# An antibody Fv against a BolA family transcriptional regulator

The target, a BolA family transcriptional regulator from Pseudomonadota: MTRRDQISQSLTHAFSPFVLEVIDESHKHAGHSGVPEGSSETHFKVKIGAEKLSTLSRVQAHRLINDVLKSFFEEGLHALSIEIMVS

The starting Fv, with VH and VL each numbered sequentially: VH: EVKLQQSGAELVKPGASVKLSCTASGFTFKNYIMHWVKQRPGQGLEWIGRIDPLVDDIKYDPKFQGKATITVDMYSNIAYLRLTSLTSEDTAVYYCGREGIRFIELLWGAGTTVTVSS VL: DIELTQSPSSVPVTLGESVSISCRSSTSVPKIVGIVFLYWFLQRPGQSPQLLIYYASRRASGVSDRFSGSGSGTDFTLRISRVEAGDFGVYYCLQEGGELPTFGSGTKLEIK

A model of the two together, with the target as the first chain:
């Protein structure tokens, strides 16, 4: 099971989103400082919309999503770009 | 070296207006929410309002609508609190606070004392 | 609006003792993905507030493990073990889960 799939599962479980896209952008960042040669699934873009996020400020929503995904950063995730989608 | 520097003490007359400033050092407001908090002498903390300057989202406690105006100059990294129609009830210390995306730390300024005296 | 009532309003404490401070909300503080937006601050005499606890139970960076937070729903507790001289001041809870952020009434910890 890919890290993309694992991230999608975690976000779905936590937020029950009405829209979710998890995009592996790691190939765009190959050779960047701090990224081991041959490593994969290090950079992701997340587009997410959920009712649970709708009452939160932008800052609160970003922190909450990062908190849900914190274990992935310990396992090789380098960067996460988040876009909050409204209905 | 990350800090919020607040403007100096203000002694003002009833009915006047005052504009308090809160300057960011070591960061920019781009990814932060800025809060303002009031504390009257010997009393507790009262939340006034907040601004998310990236999306221009401003929220006030209804008790401060018409009294307080919160703005941010993102180029100078200064947050402002304007208080109008000052009365003795506005005599207080006013704190600014930063709420950030990556750090769940509410970083506070040292406060600005406003004294409204006839 | 969620009102926060703290008890006791003041408590005299001897250095080295342990103490608990209560924060009770008028309605349940919302829990979102296991997160309760409930915070604890210490304001020492003449100083600005310092964050101690966020999300009800997590210690802020650099805060001693003598401080611990717990609770959910309407009842929240801050525990301070082995009270030190730097712990005296006024403690405030704050919630951000409701429509407006609100501070608790405050609890003054003072030397006995």
């Amino acid at each position: 099971m890919t890290r993309r799939d694992q991230i999608s599962q975690s976000l779905t479980h936590a937020f029950s989103p009405f829209v979710l896209e998890v995009i592996d952008e790691s190939h765009k960042h190959a050779g960047h400082s701090g990224v081991p040669e041959g490593s994969s699934e290090t950079h992701f873009k997340v587009k997410i919309g959920a009712e649970k996020l709708s009452t939160l400020s932008r800052v609160q929503a970003h922190r909450l999503i990062n908190d849900v995904l914190k274990s992935f950063f310990e396992e090789g995730l380098h960067a996460l770009s988040i876009e909050i989608m409204v209905s | 070296e990350v800090k919020l520097q607040q403007s100096g003490a203000e002694l003002v007359k009833p009915g006047a207006s005052v504009k308090l400033s809160c300057t960011a050092s070591g960061f920019t407001f781009k990814n932060y929410i800025m809060h303002w908090v009031k504390q009257r002498p010997g009393q507790g903390l009262e939340w006034i309002g907040r601004i998310d300057p990236l999306v221009d989202d401003i929220k006030y406690d209804p008790k401060f609508q018409g009294k307080a105006t919160i703005t941010v100059d993102m180029y100078s990294n200064i947050a402002y609190l304007r208080l109008t129609s000052l009365t003795s009830e506005d005599t207080a210390v006013y704190y600014c606070g930063r709420e950030g995306i990556r750090f769940i730390e509410l970083l506070w300024g040292a406060g600005t004392t406003v004294t409204v005296s006839s | 609006d969620i009102e926060l009532t703290q008890s006791p309003s003041s408590v005299p404490v001897t250095l080295g003792e342990s103490v608990s401070i209560s924060c009770r909300s008028s309605t349940s503080v919302p829990k979102i993905v296991g997160i309760v937006f409930l915070y604890w601050f210490l304001q020492r005499p003449g100083q600005s507030p310092q964050l101690l606890i966020y999300y009800a139970s997590r210690r802020a960076s650099g805060v001693s493990d003598r401080f611990s937070g717990s609770g959910s729903g309407t009842d929240f507790t801050l525990r301070i073990s082995r009270v030190e001289a730097g712990d005296f001041g006024v403690y405030y809870c704050l919630q951000e889960g409701g429509e407006l952020p609100t501070f608790g009434s405050g609890t003054k910890l003072e030397i006995k």

Nothing here was tested in the lab; all structures and effects on binding are a model's predictions.

## VH Ile101Val + VL Phe37Lys

What follows from shortening a CDR-H3 side chain and putting a charge in CDR-L1?

The variant ranks far lower than the starting design and has no reliable pose. VH Ile101 rested against target Val59 and His62, and VL Phe37 against target Leu56 and Gln60. Burying lysine beside a leucine is plausibly costly, though the replacements cannot be judged separately.

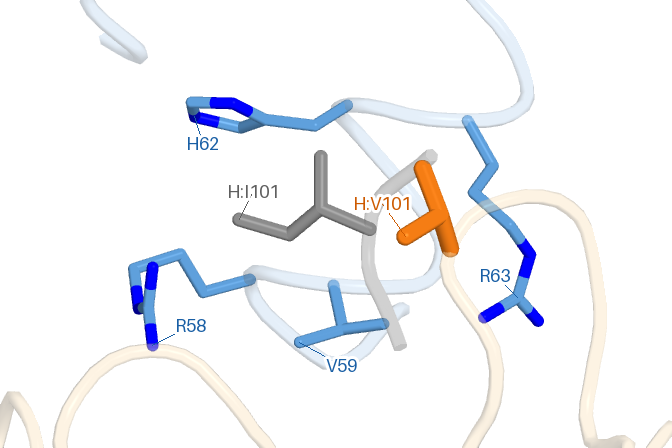
VH Ile101Val, overlaid on the earlier pose near target Val59 and His62, with the old side chain gray, the new orange and the target blue. Dashes in these pictures mark polar contacts in a single prediction; the text goes by what most predictions agree on, which may be fewer bonds.

## VH Ile101Val + VH Ile104Ala + VL Arg58Tyr + VL Glu96Arg

How does the Fv take two smaller hydrophobes and two altered charges?

It ranks far lower, with its placement uncertain. VH Ile104 lay against target Arg63, VL Arg58 formed a salt bridge with target Asp67, and VL Glu96 hydrogen-bonded to target Gln60. Arginine at VL 96 may also be repelled by this arginine-rich helix.

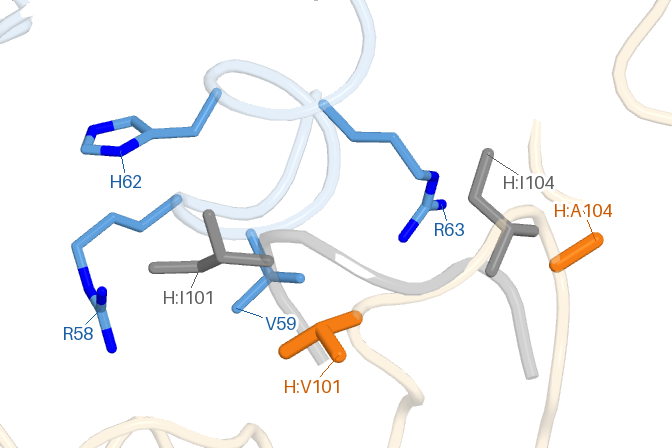
VH Ile101Val + VH Ile104Ala beside target Val59, His62 and Arg63.

## VH Glu99Ile + VH Gly100Trp + VH Ile101Tyr + VL Ile35Met

What does a bulkier CDR-H3 do, alongside methionine in CDR-L1?

The design ranks far lower, and no dependable complex emerges. VH Glu99 and the backbone of VH Gly100 both bonded to target Arg63, while VL Ile35 touched target Leu64. Isoleucine cannot make the salt bridge, and the rings may crowd the loop.

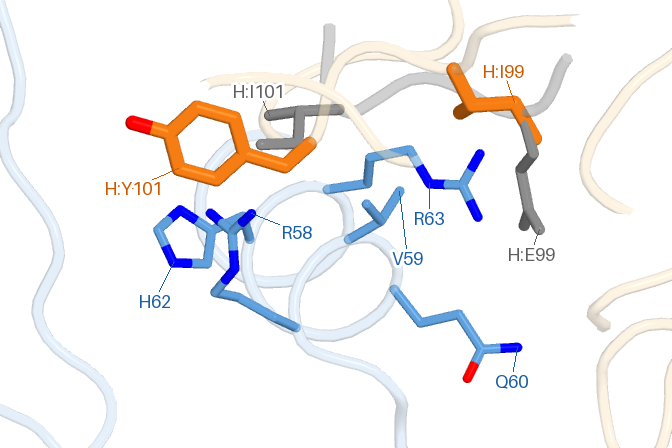
VH Glu99Ile + VH Ile101Tyr near target Val59, His62 and Arg63.

## VH Arg50Lys + VH Leu54Phe + VL Ile35Phe + VL Tyr39Phe

Where do a lysine and three phenylalanines leave the design?

It ranks lower, without a trustworthy pose. VH Arg50 and VL Tyr39 only grazed target Ser57 and Arg63, respectively. VH Leu54 lay against target Arg58 and VL Ile35 against target Leu64. Rigid rings might fit differently there, but no single cause stands out.

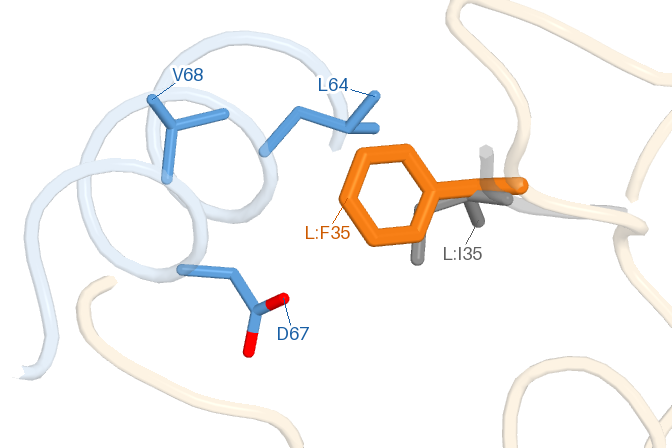
VL Ile35Phe beside target Leu64, Asp67 and Val68.

## VH Arg50Gln + VH Leu54Arg + VL Phe37Trp + VL Glu96Arg

What if charges shift in both chains while a CDR-L1 ring grows?

This variant ranks far lower, and its docking is unresolved. Arginines replace VH Leu54, which touched target Arg58, and VL Glu96, which bonded to target Gln60. Repulsion from the positive helix is a reasonable guess, leaving the tryptophan's own effect unknown.

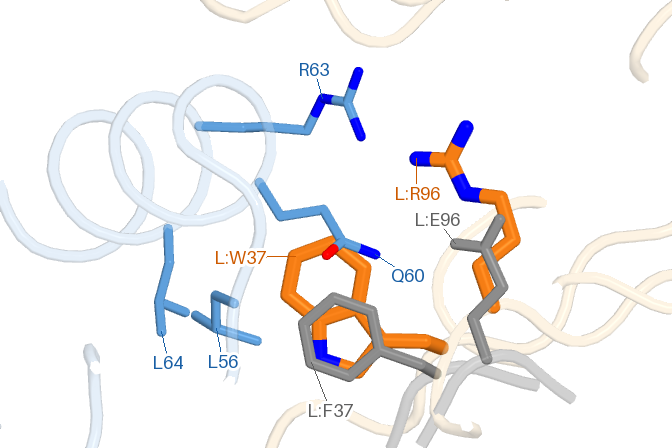
VL Phe37Trp + VL Glu96Arg near target Leu56, Gln60 and Arg63.

## VH Asn31Ile + VH Arg50Gln + VL Ile32Tyr

How does a CDR-L1 tyrosine fare with two VH replacements?

The combination ranks far lower and yields no credible pose. VH Asn31 and VH Arg50 made only glancing contact, whereas VL Ile32 nestled against target Leu56 and Leu64. Tyrosine may be too large for that spot.

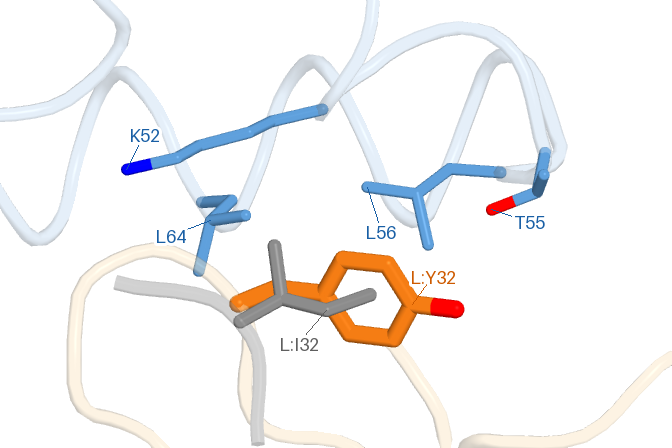
VL Ile32Tyr, overlaid on the earlier pose near target Leu56 and Leu64.

## VH Asp52Thr + VH Gly100Leu

What comes of removing a CDR-H2 acid and giving a CDR-H3 glycine a side chain?

The pair ranks lower, with no settled binding mode. Threonine cannot reproduce the salt bridge from VH Asp52 to target Arg58. Leucine could also disturb the backbone shape that let VH Gly100 bond to target Arg63.

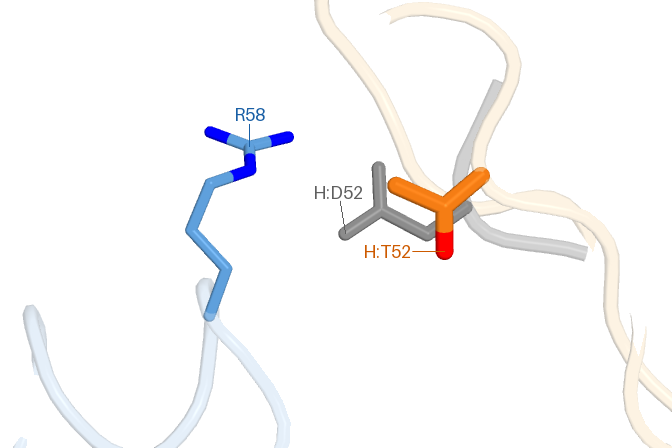
VH Asp52Thr, overlaid on the earlier pose beside target Arg58.

## VH Tyr32Phe + VH Arg50Ile + VH Gly100Arg + VL Tyr55His

What happens when that glycine becomes arginine, with three other loops altered?

The result ranks lower and cannot be placed with confidence. VH Tyr32, VH Arg50 and VL Tyr55 merely skimmed the target. VH Gly100 bonded to target Arg63, and its three replacements, though never made alone, suggest little room for a side chain.

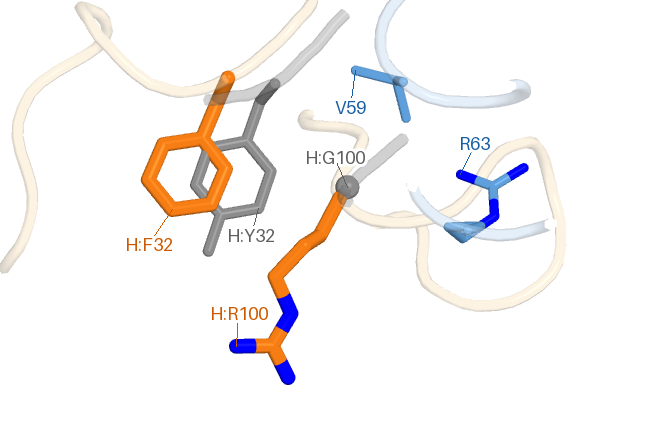
VH Tyr32Phe + VH Gly100Arg, overlaid on the earlier pose near target Val59 and Arg63.

## VH Phe103Glu + VL Ile35Tyr + VL Glu96Thr

What is the effect of one acid and two hydroxyl-bearing side chains?

The variant ranks about level, so the starting design remains the running best. VL Tyr35 keeps the contact with target Leu64 and adds packing and a hydrogen bond to target Asp67. VL Thr96 still bonds to target Gln60, and VH 103 still only brushes target Arg63. An extra bond need not mean a better design.

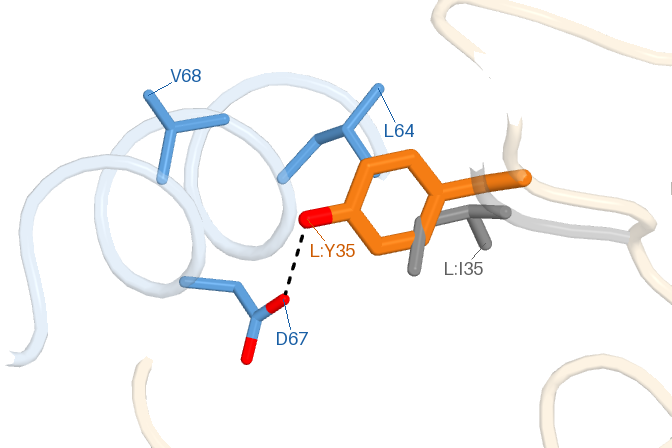
VL Ile35Tyr beside target Leu64, Asp67 and Val68.

## VH Asp57Glu + VL Gly97Ser + VL Gly98Ser

What do a longer CDR-H2 acid and two CDR-L3 serines bring?

This design ranks higher and becomes the running best. None of the three positions touches the target consistently, before or after, so contacts do not explain the gain. The serines might stiffen a flexible loop.

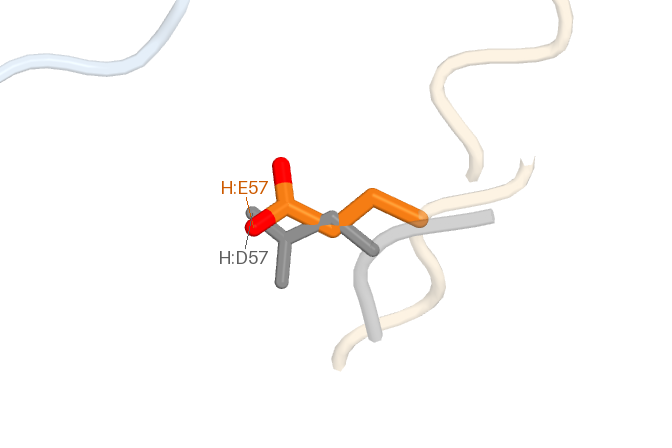
VH Asp57Glu, with no target residue near enough to draw.

## VH Asp52Glu + VL Arg58Tyr

How do a lengthened acid and a tyrosine in CDR-L2 compare with the running best?

They rank lower. VH Glu52 preserves the salt bridge to target Arg58, and the VH Ile101 backbone gains a hydrogen bond to target Arg63. VL Tyr58, however, drifts out of contact. Losing the arginine's bridge to target Asp67 probably outweighs any relief from its repulsion with target Lys70.

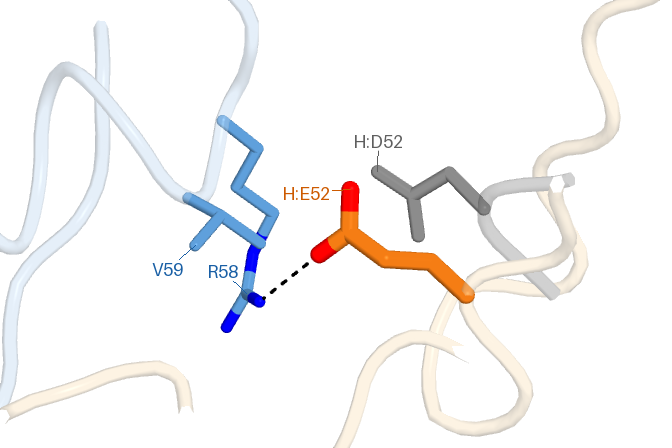
VH Asp52Glu beside target Arg58 and Val59.

## VH Glu99Asp + VL Phe37Trp

What about a shorter CDR-H3 acid with a larger CDR-L1 ring?

The pair ranks higher, and both are carried forward. VH Asp99 keeps the salt bridge to target Arg63, though not the packing against it. VL Trp37 covers target Gln60 and Leu64, as phenylalanine did in the running best. New contacts from VH Ile101 to target Arg58 and from VL Ile35 to target Asp67 suggest a snugger overall fit.

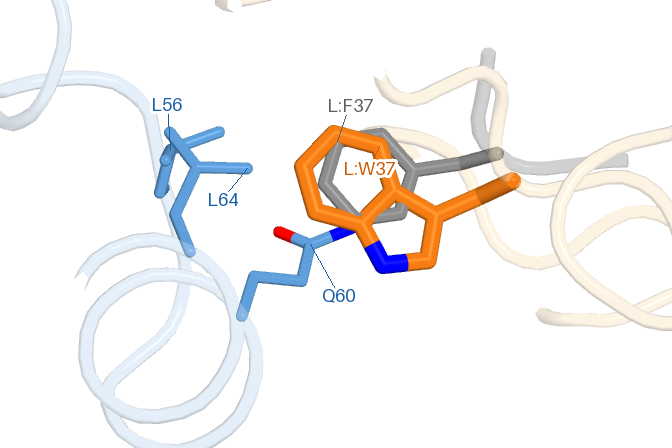
VL Phe37Trp beside target Leu56, Gln60 and Leu64.

## VH Asp99Glu + VH Ile104Leu + VL Ser97Pro

What if the glutamate returns, joined by a leucine and a CDR-L3 proline?

The variant ranks lower. Both VH positions keep their contacts with target Arg63, but proline loses a backbone hydrogen bond that VL Ser97 makes to target Gln60 in the running best. Although VL Ile32 gains packing on target Leu56, the two contacts just acquired by VH Ile101 and VL Ile35 vanish, hinting at a looser fit.

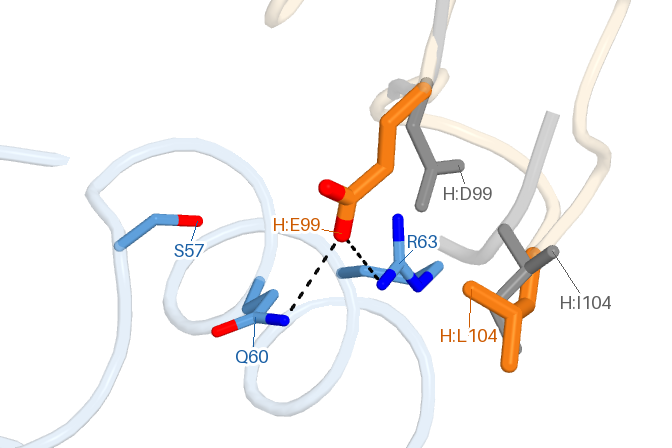
VH Asp99Glu + VH Ile104Leu near target Gln60 and Arg63, with the old binder overlaid on the new pose.

## VH Leu54Ser + VH Phe103Met + VL Ile32Val + VL Ser98Pro

How do three smaller side chains and a proline at the next CDR-L3 position fare?

Together they rank higher, giving a new running best. VL Val32 settles against target Lys52, Leu56 and Leu64, which isoleucine was by now only brushing. VL Pro98 packs against target Leu56 and Ser57, where serine had only light contacts nearby. These gains plausibly outweigh the packing that VH 54 and VH Ile101 lose on target Arg58. VH 103 stays peripheral.

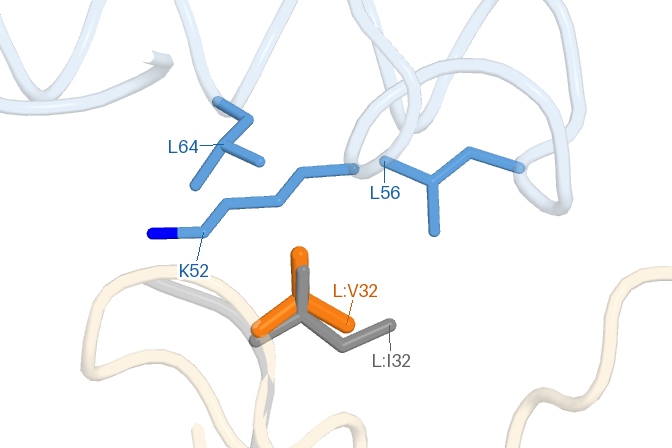
VL Ile32Val beside target Lys52, Leu56 and Leu64.

## VL Val32Ala + VL Glu96Asp + VL Pro98Phe

What follows from trimming two VL residues and exchanging the proline for phenylalanine?

The design ranks far lower, with no convincing pose. Alanine may underfill the site of VL Val32, and phenylalanine may not fit where VL Pro98 met target Leu56 and Ser57. VL Glu96 bonded to target Gln60 through its backbone, so aspartate's effect is unclear.

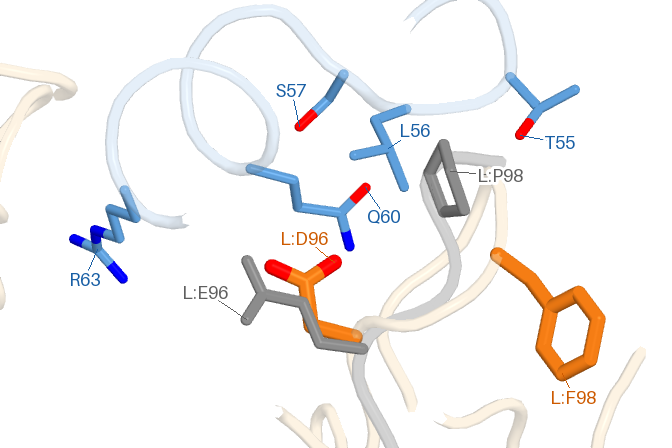
VL Glu96Asp + VL Pro98Phe near target Leu56, Ser57 and Gln60.

## VH Ile101Val + VH Arg102His + VH Ile104Gly + VL Val33Met

How does a slimmer CDR-H3 combine with a longer CDR-L1 side chain?

The variant ranks far lower. VH His102 loses arginine's contact with target Asn66, and VH Gly104 leaves the interface. VL Met33 keeps target Ala14 and Phe15 but loses Leu64, while VH Val55 parts from target Arg58. Target Arg63 gains contacts with VH Val101, VH Met103 and VL Glu96, but these apparently cannot offset losses across the wider surface.

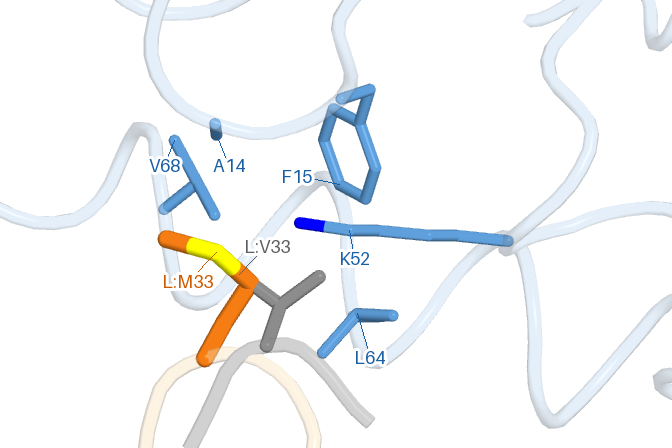
VL Val33Met beside target Ala14, Phe15 and Leu64.

## VL Val32Tyr + VL Trp37Tyr

What do two tyrosines in CDR-L1 do?

They rank far lower, and the pose becomes uncertain. Both old residues touched target Leu56, with VL Trp37 also covering target Gln60. This second tyrosine at VL 32 again suggests crowding, though losing the tryptophan's broad surface could matter too.

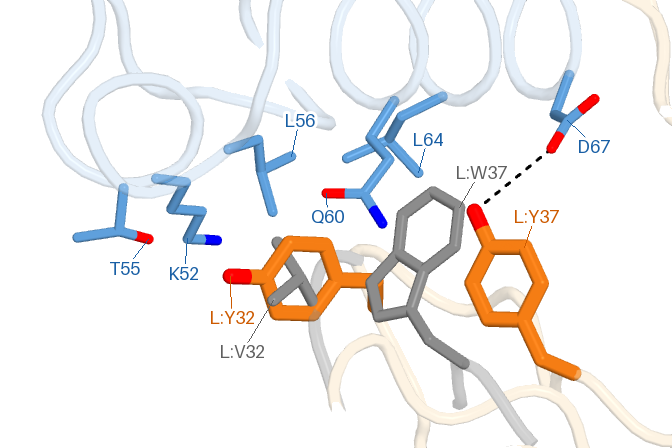
VL Val32Tyr + VL Trp37Tyr near target Leu56, Gln60 and Leu64.

## VH Ser54Ile + VH Ile104Gln + VL Val33Phe

Where do two larger hydrophobes and a CDR-H3 glutamine lead?

This variant ranks far lower and lacks a reliable pose. VH Ser54 and VH Ile104 touched the target only lightly. VL Val33 sat among target Ala14, Phe15 and Leu64, a niche that may be too tight for phenylalanine.

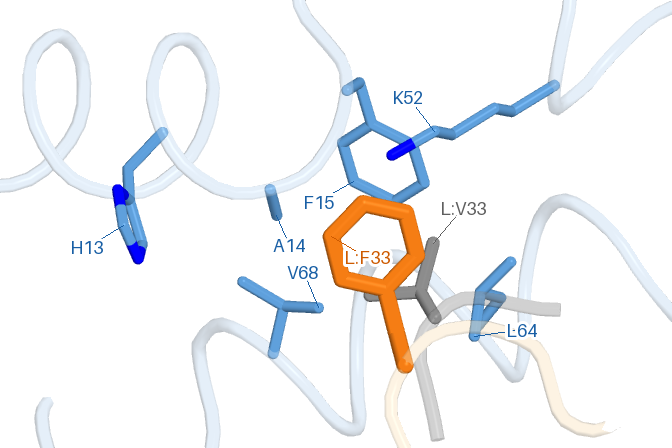
VL Val33Phe, overlaid on the earlier pose near target Ala14, Phe15 and Leu64.

## The overall best

The best design carries VH Leu54Ser + VH Asp57Glu + VH Glu99Asp + VH Phe103Met + VL Ile32Val + VL Phe37Trp + VL Gly97Ser + VL Gly98Pro. It ranks far higher than the start, with a confidently predicted interface.

Its sequence: VH: EVKLQQSGAELVKPGASVKLSCTASGFTFKNYIMHWVKQRPGQGLEWIGRIDPSVDEIKYDPKFQGKATITVDMYSNIAYLRLTSLTSEDTAVYYCGRDGIRMIELLWGAGTTVTVSS VL: DIELTQSPSSVPVTLGESVSISCRSSTSVPKVVGIVWLYWFLQRPGQSPQLLIYYASRRASGVSDRFSGSGSGTDFTLRISRVEAGDFGVYYCLQESPELPTFGSGTKLEIK

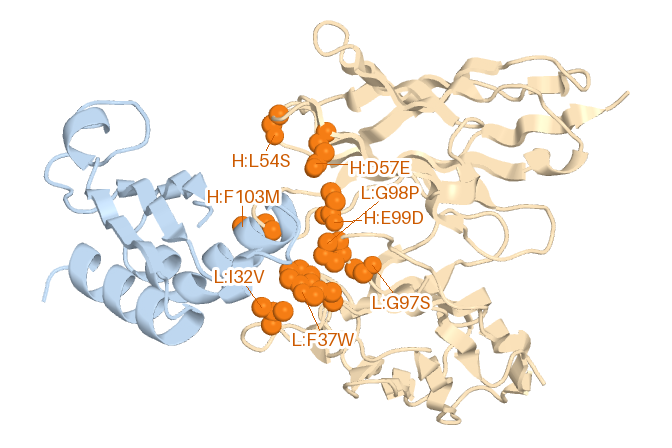
The final complex, with the target pale blue, the binder pale orange and the side chains that differ from the start as orange spheres.

## What this target wants

Every variant combines replacements, so preferences at single positions are inferences.

Along the target helix from Arg58 to Lys70, the predictions favor complementary charges: VH Asp52 for target Arg58, VH Asp99 for target Arg63 and VL Arg58 for target Asp67. VH Gly100 adds a backbone bond to target Arg63, and VL Glu96 one to target Gln60. VH Ile33, Val55, Ile101 and Arg102 pack against target Val59, Arg58, His62 and Asn66, respectively.

On the hydrophobic patch of target Ala14, Phe15, Leu56 and Leu64, they favor compact valines at VL 32 and 33, tryptophan at VL 37 and proline at VL 98. Isoleucine serves at VL 35, where tyrosine also appears tolerated.

They disfavor breaking the salt bridges, adding a side chain at VH 100, enlarging VL 32 or 33, and placing new positive charges at VH 54, VL 37 or VL 96. Light contact is no guarantee of freedom either, since every variant replacing VH Arg50 or VH Ile104 ranks lower.